Side-chain swaps in a nanobody against a FlgD/Vpr Ig-like domain protein

The target was a FlgD/Vpr Ig-like domain-containing protein from Bacteria division TA06.

Target sequence: MGIVGVGDKGEEGGFALGEPPRLLAPNRPNPFPDATTIQYVVPGRSSGRVPVRLMIYNILGQRVRTLVDRELTPGAYTVTWDGRDSAGIQAGSGIYFCRLEAGEASDVRKLVRMRGTSSR

Starting nanobody, numbered sequentially like the target: EVQLVESGGGLVQAGESLRLSCAASGSDFVPLRMGWYRQPPGKQREGVAAINTFGSAEYAESVKGRFAISKANAKNTVYLQMNSLRPEDTAVYYCKVELLFTSYWGQGTQVTVSS

Predicted complex (target, then binder):
Amino acid sequence: MGIVGVGDKGEEGGFALGEPPRLLAPNRPNPFPDATTIQYVVPGRSSGRVPVRLMIYNILGQRVRTLVDRELTPGAYTVTWDGRDSAGIQAGSGIYFCRLEAGEASDVRKLVRMRGTSSR
Amino acid sequence: EVQLVESGGGLVQAGESLRLSCAASGSDFVPLRMGWYRQPPGKQREGVAAINTFGSAEYAESVKGRFAISKANAKNTVYLQMNSLRPEDTAVYYCKVELLFTSYWGQGTQVTVSS
């Protein structure tokens, strides 16, 4: 029928080229019971330093944890969230958001925490 | 500015392989995604393969299992290994490099697959 690619899972010509590239990779595992690994990109010139914040929010928009708050050189990085809030308390099951701020750029991804019944 | 230099195109027989490369000069930037597009004769440009900064690759359905994209991080160079080539793979192949606010295209390299 017509051209299919606009709004179709970000695919263009049979794969996801219609959407801009992301600064955040999907976290792994997701959903996660205990810990999850977050990969992110700091954009810019390789010789510069960029202010970077990476934060976890709950569905109410409350900050649960700050994982990164420093200047970094551009490149790819990895950080782990152990599922604990800023007070060290295990965050409950539910939907969270990981927000990256890197210089003028930002990205947000949804995280799904599904604590096991045996991990209280 | 980023300048892109493609190489590796040519004329081959069906079933043979080619390896394209694309080197980005002026490469003090961290690319967010690098990829290959192609324009078959008389058709619109279409995506072939892309690889993001995290090493995750995506492919057009028509090339899955035959083509492989890879990159050399230190050289800002992306490669497309094209195996089991078919006449319908005949096209001008373009490299694309995507940065945060802009993207760059190569000038293209011709790939012709005869039966």

All structures here were predicted by computer, and each outcome reflects an assessment of the modelled interface rather than a measurement.

1. The first variant combined L32F in CDR1 with A50L and T53Y in CDR2. Leu32 had rested against the target's Pro21, Leu23 and Val41, Thr53 had met Val41, and Ala50 had only grazed Phe15 and Leu17. The result was a large predicted loss, and the starting design remained the parent sequence. No reliable complex emerged. All three side chains grew, so crowding was plausible, though no single swap could be blamed.

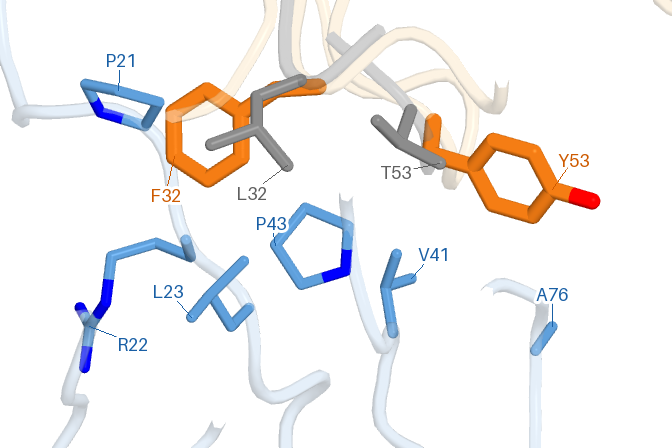
L32F and T53Y near the target's Pro21, Leu23 and Val41, with old side chains in gray, new ones in orange and target residues in blue. Only one of the repeated predictions is pictured each time, with dashes for its possible hydrogen bonds; the text goes by what most predictions agree on, which may be fewer bonds.

2. F29H in CDR1 was paired with A50Q in CDR2. Phe29 had lain against the target's Arg45, while Ala50 had scarcely reached Phe15 and Leu17. This variant ranked better and became the parent sequence. His29 met Gly44 as well as Arg45, and Gln50 settled against Phe15. A more polar ring may have suited the Gly44–Arg45 loop, and glutamine may have spanned a gap that alanine left open, but their contributions were not separated.

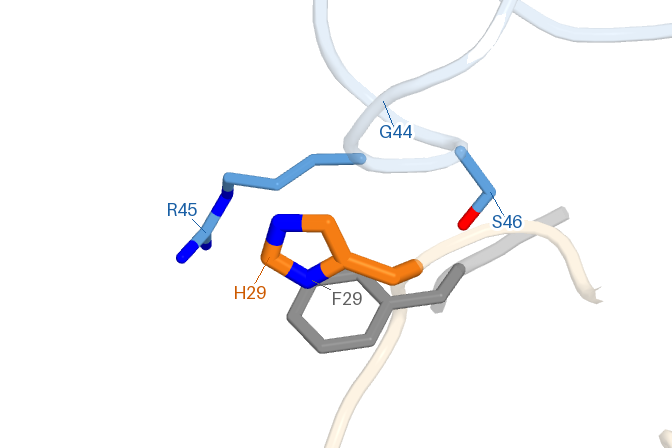
F29H beside the target's Gly44, Arg45 and Ser46.

3. Next came H29Y and L32G in CDR1, with T53M in CDR2. His29 had contacted the target's Gly44 and Arg45, Leu32 had covered Pro21, Leu23 and Val41, and Thr53 had touched Val41. The set was predicted to diminish binding sharply and was dropped. The nanobody could not be placed with confidence. Glycine would strip a hydrophobic side chain from that patch and loosen the loop, although either larger replacement might also have interfered.

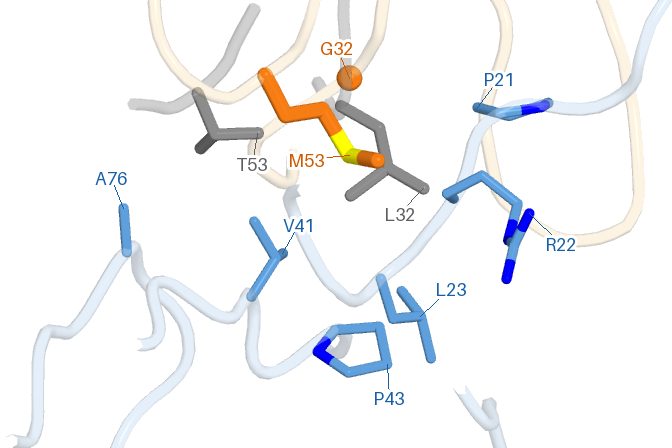
T53M and L32G near the target's Pro21, Leu23 and Val41.

4. R33M, Q50F and K96L changed all three CDRs. Arg33 had hydrogen-bonded to the backbone of the target's Glu19 and leaned on Pro21, Gln50 had met Phe15, and Lys96 had made no lasting contact. The variant ranked far worse than the parent sequence and yielded no trustworthy pose. Methionine cannot donate arginine's hydrogen bond, which offered one possible explanation, but the other two swaps also traded polar groups for hydrophobic ones.

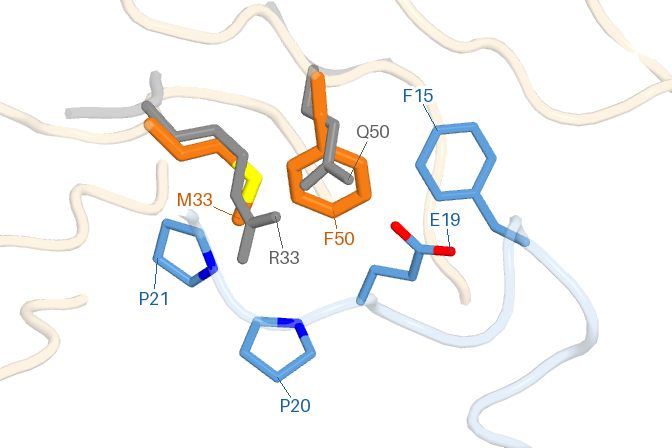
R33M and Q50F with the target's Phe15, Glu19, Pro20 and Pro21.

5. L32Y was made alone, at the CDR1 leucine that sat against the target's Pro21, Leu23 and Val41. A large predicted loss followed, and the swap was discarded. The model gave no dependable binding arrangement. Taken with the earlier phenylalanine and glycine variants, this suggested a site that needed a medium-sized aliphatic side chain, with an aromatic ring too bulky and glycine unable to fill it.

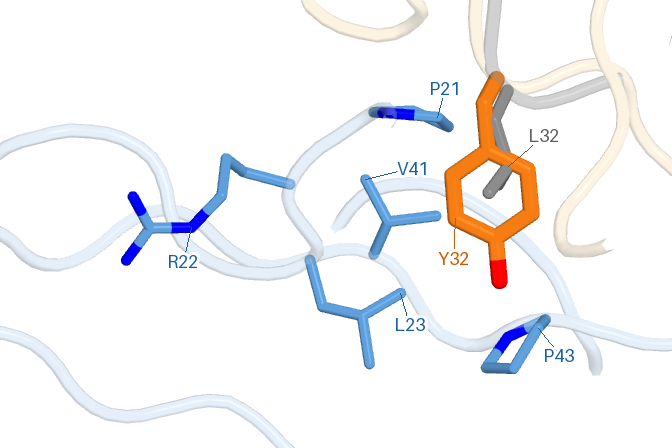
L32Y among the target's Pro21, Leu23, Val41 and Pro43.

6. This variant carried D28E in CDR1 and F54W in CDR2. Asp28 had formed a salt bridge with the target's Arg45 and hydrogen bonds with Ser46 and Ser47. Phe54 had lain across Ala25 and the strand residues Gln39, Tyr40 and Val41. The pair ranked worse and was not kept. Glu28 retained the salt bridge and the backbone-to-backbone bond with Ser46, but lost a further bond to Ser46 and the one to Ser47. Trp54 added contacts with Leu23 and Leu24 and a hydrogen bond to the Tyr40 backbone. Either the longer acid or the larger ring may have fitted less well, despite the added contacts.

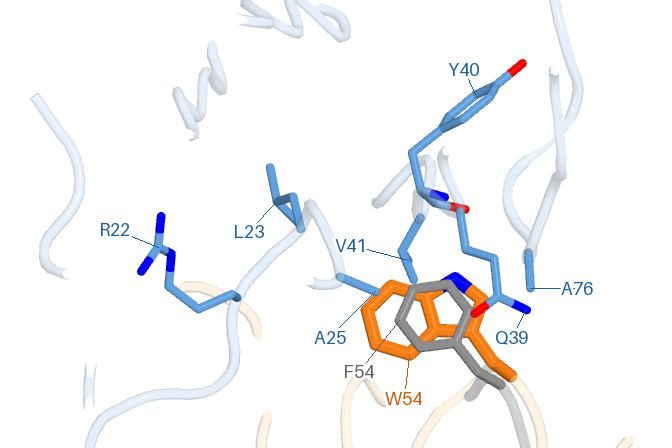
F54W beside the target's Leu23, Ala25, Gln39, Tyr40 and Val41.

7. L99V shortened a CDR3 residue that had no persistent contact with the target. The swap was predicted to boost binding and was carried into the parent sequence. Val99 made no steady contact either, but the nanobody's Phe54 now reached the target's Leu23. The benefit was presumably indirect, perhaps because the beta-branched valine steadied CDR3 next to the contacting residues Glu98 and Leu100.

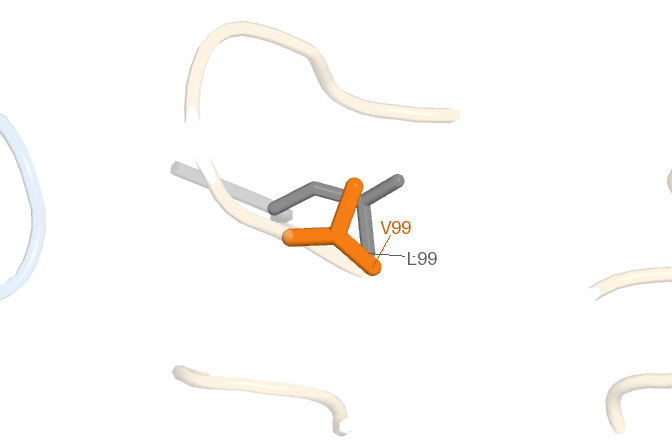
L99V, with no target residue close enough to be drawn.

8. R33I in CDR1 was combined with E98S in CDR3. Both old residues had touched the target's Pro21, and Arg33 had also bonded to the Glu19 backbone. Together they ranked far worse, leaving the parent sequence unchanged. The nanobody shifted on the target: Ile33 still met Pro21 but lacked the hydrogen bond, and Ser98 had no stable contact. Long polar side chains may have been needed to reach this loop, at one position or both.

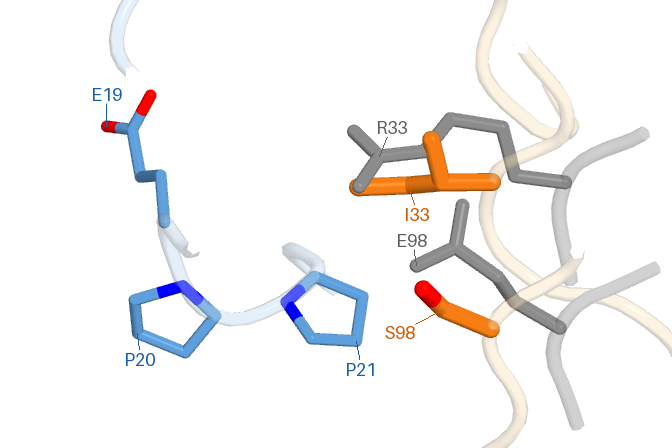
R33I and E98S near the target's Glu19, Pro20 and Pro21.

9. Two CDR2 swaps followed, F54Y and E58M. Phe54 had spanned the target's Leu23 to Ala25 and Gln39 to Val41, and Glu58 had rested on Phe15. The predicted loss was large, so neither was retained. In an altered pose, Tyr54 hydrogen-bonded to the backbone of Leu23, Gln39 and Val41 but no longer packed against Leu23 or Leu24. Met58 touched Glu11, Gly14 and Phe15, and the nanobody's Val30 reached Ser46. Accommodating the hydroxyl may have displaced the ring, though methionine could also have driven the shift.

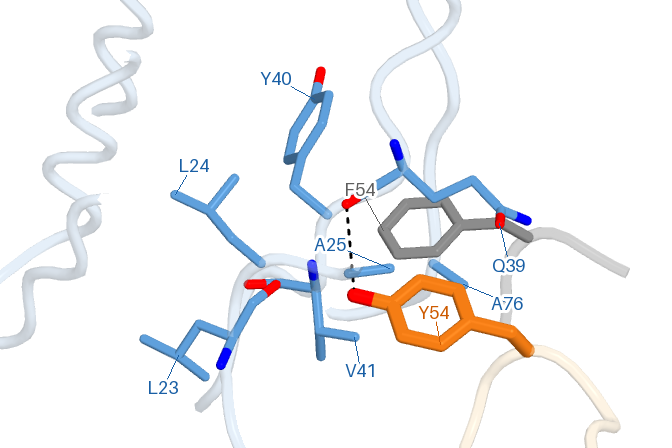
F54Y with the target's Leu23, Leu24, Ala25, Gln39, Tyr40 and Val41.

10. V30A and R33K in CDR1 were joined by L100I in CDR3. Val30 had touched the target's Pro74 and shared a backbone hydrogen bond with Gly44. Arg33 had engaged Glu19 and Pro21, and Leu100 had lain against Pro43 and Ala105. These swaps were predicted to diminish binding greatly and were set aside. No convincing pose was found. Although each was chemically conservative, their combined changes in reach and branching may have spoiled a close fit.

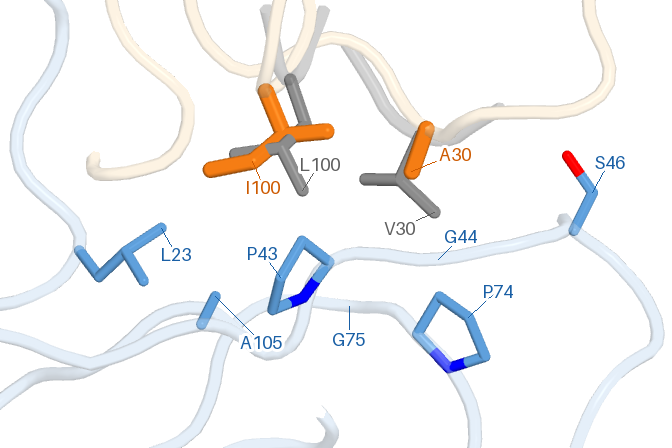
L100I and V30A near the target's Pro43, Gly44, Pro74 and Ala105.

11. Y59F removed the hydroxyl from a CDR2 tyrosine that had only brushed the target's Gly14 and Phe15. The variant ranked about level with the parent sequence and was not adopted. Phe59 still made only glancing contact with Phe15, suggesting that the hydroxyl mattered little at this edge of the interface.

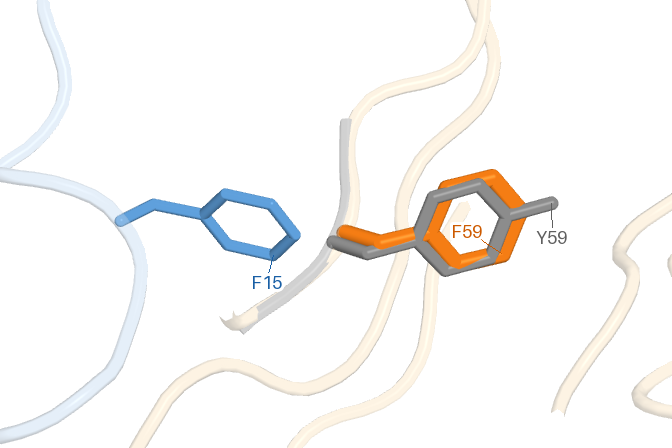
Y59F near the target's Phe15.

12. F54Q and E58I were introduced together in CDR2. Phe54 had covered the target's Leu23 to Ala25 and Gln39 to Val41, while Glu58 had contacted Phe15. This brought a steep predicted loss, and the parent sequence stood. The complex could not be modelled reliably. Flexible, polar glutamine was probably a poor substitute for a flat hydrophobic ring, although the effect of Ile58 was unresolved.

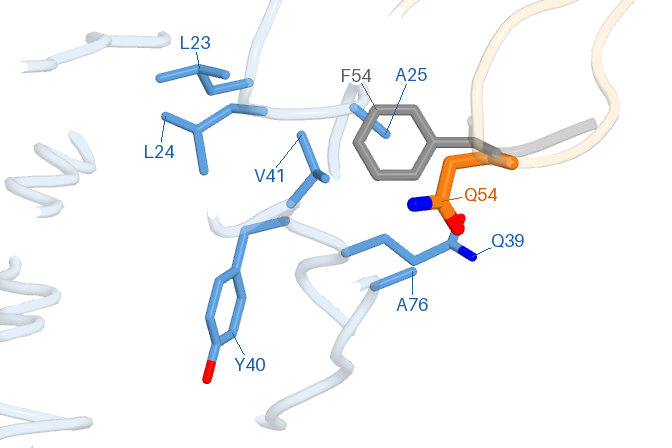
F54Q, with the variant laid onto the earlier design's pose, near the target's Leu23, Ala25, Gln39, Tyr40 and Val41.

13. F54Y returned, this time with L100T in CDR3. Phe54 had bridged the target's Leu23 to Ala25 loop and Gln39 to Val41 strand, and Leu100 had met Pro43 and Ala105. The combination ranked far worse and was dropped. Tyr54 bonded to the backbone of Gln39, Tyr40 and Val41 but again gave up packing with Leu23 and Leu24. Thr100 kept Pro43 and lost Ala105, while the nanobody's Val30 gained Ser46. In both tyrosine variants, new hydrogen bonds apparently failed to offset what was lost, though neither tested that swap alone.

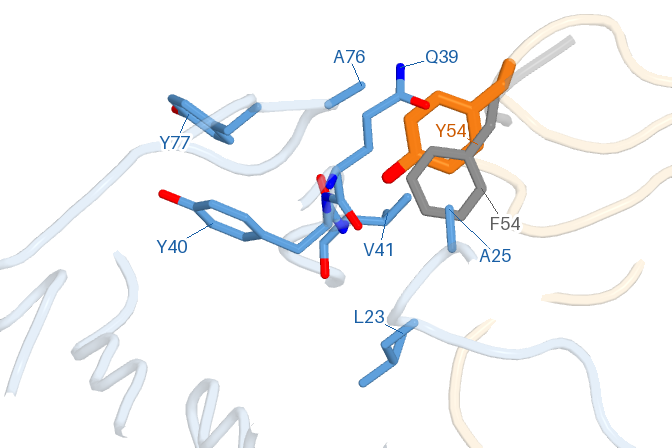
F54Y beside the target's Leu23, Ala25, Gln39, Tyr40 and Val41.

14. H29I in CDR1 was paired with Q50A, which restored the original CDR2 alanine. His29 had lain against the target's Gly44 and Arg45, and Gln50 against Phe15. The pair was predicted to diminish binding and was not kept. The pose moved, leaving Ile29 just skimming Gly44 and Ala50 on Leu17. The nanobody's Ala60 picked up Phe15, but Val30 lost its backbone bond to Gly44. Weaker anchoring of CDR1, the shorter side chain at position 50, or both could have accounted for this.

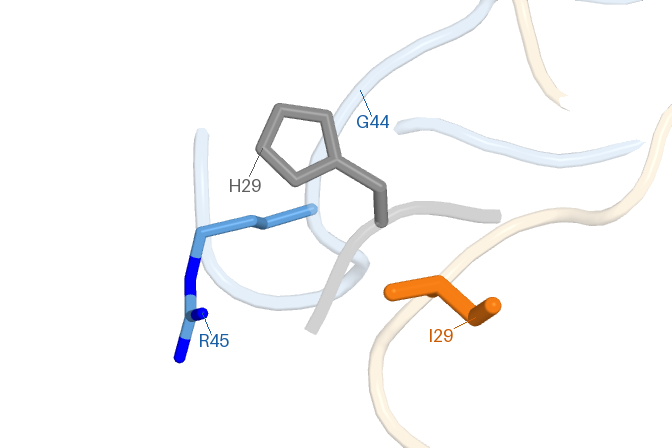
H29I next to the target's Gly44 and Arg45.

15. A57T enlarged a CDR2 residue that had no consistent contact with the target. Predicted binding was essentially unchanged, so the parent sequence stayed as it was. Thr57 also remained clear of the target, which probably explained the tolerance. A new contact between the nanobody's Val30 and the target's Ser46 brought no evident benefit.

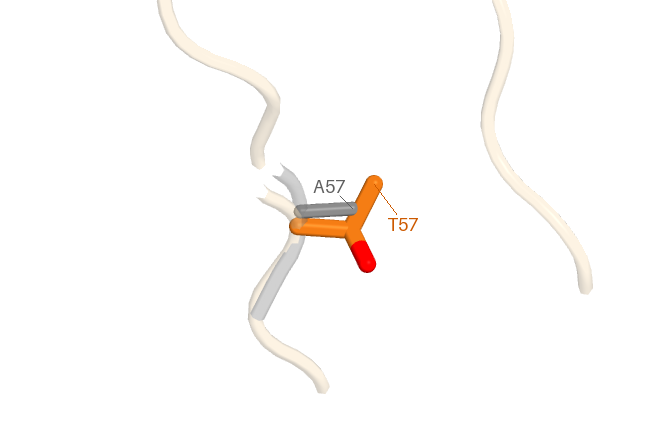
A57T, with no target residue near enough to be shown.

16. P31I in CDR1 was combined with A57T and Y59F in CDR2. Neither Pro31 nor Ala57 had held a steady contact, and Tyr59 had grazed the target's Gly14 and Phe15. The outcome was a predicted gain, and all three swaps entered the parent sequence. Contacts at these positions stayed as they had been and did not explain it. Since A57T and Y59F had each been neutral alone, replacing proline may have let CDR1 settle more favorably, but P31I was not isolated and a joint effect remained possible.

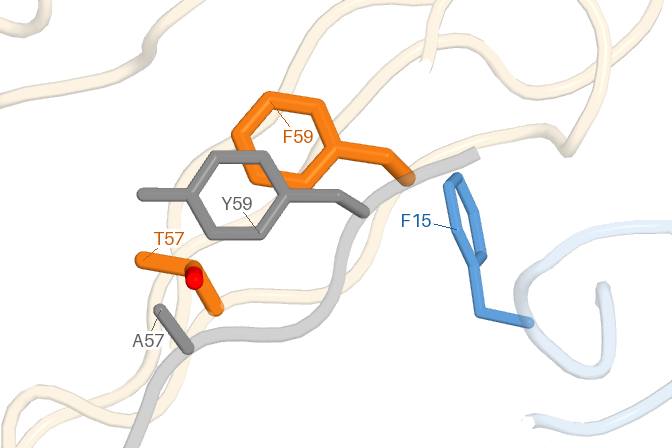
Y59F and A57T, with the target's Phe15.

17. V30E and R33N both altered CDR1. Val30 had touched the target's Pro74 and bonded through its backbone to Gly44, while Arg33 had bonded to the Glu19 backbone and contacted Pro21. The variant ranked far worse and was discarded. Glu30 kept the Gly44 bond but left Pro74, and Asn33 kept Pro21 but lost Glu19. As the pose shifted, the nanobody's Gln50 gained Leu17 and its framework Tyr37 lost Phe15. A charged group probably suited Pro74 poorly, and asparagine may have been too short to replace arginine.

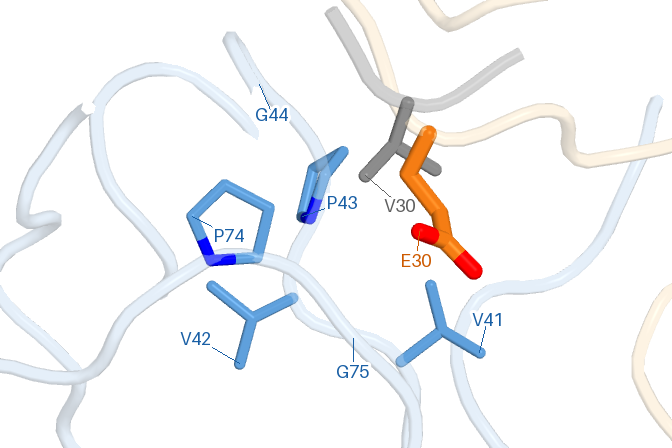
V30E near the target's Pro43, Gly44, Pro74 and Gly75.

The best design overall came from variant 16 and carried F29H, P31I, A50Q, A57T, Y59F and L99V. It ranked far better than the starting nanobody, and its interface was predicted with confidence.

Final sequence: EVQLVESGGGLVQAGESLRLSCAASGSDHVILRMGWYRQPPGKQREGVAQINTFGSTEFAESVKGRFAISKANAKNTVYLQMNSLRPEDTAVYYCKVEVLFTSYWGQGTQVTVSS

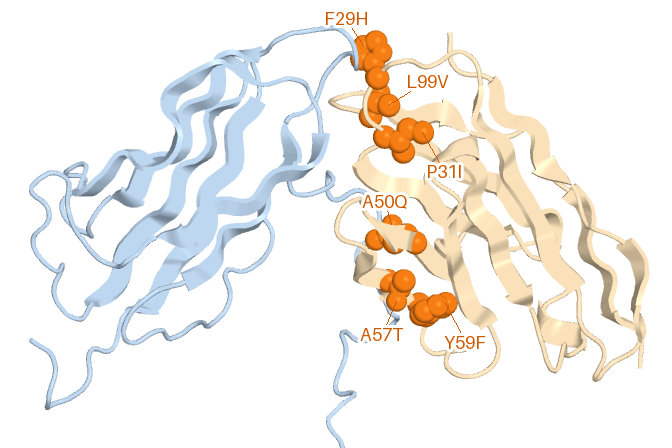
The whole final complex, with the target in pale blue, the nanobody in pale orange and side chains that differ from the start as orange spheres.

The predictions favored a nanobody with close-fitting hydrophobic side chains at the center of the interface: Leu32 on the target's Pro21, Leu23 and Val41, and Phe54 across Leu23 to Ala25 and Gln39 to Val41. Around them, the best design used compact Thr53 on Val41, and aliphatic Val30 on Pro74 and Leu100 on Pro43 and Ala105.

Along the target's loops, the predictions favored long Arg33 for the Glu19 backbone, Glu98 beside Pro21, short acidic Asp28 for Arg45 and Ser46, and His29 against Gly44 and Arg45, supported by Val30's backbone bond to Gly44. The nanobody's Tyr37, Gln50 and Glu58 covered the target's Phe15. Further predicted gains came from swaps with little or no direct contact, namely L99V and the group of P31I, A57T and Y59F.

The clearest thing to avoid was tyrosine at nanobody position 32. Every variant that replaced Leu32, Arg33 or Phe54 also ranked worse, even when it added hydrogen bonds, though nearly all of that evidence came from combined swaps. Overall, the predictions favored preserving these anchors and making modest changes beside them.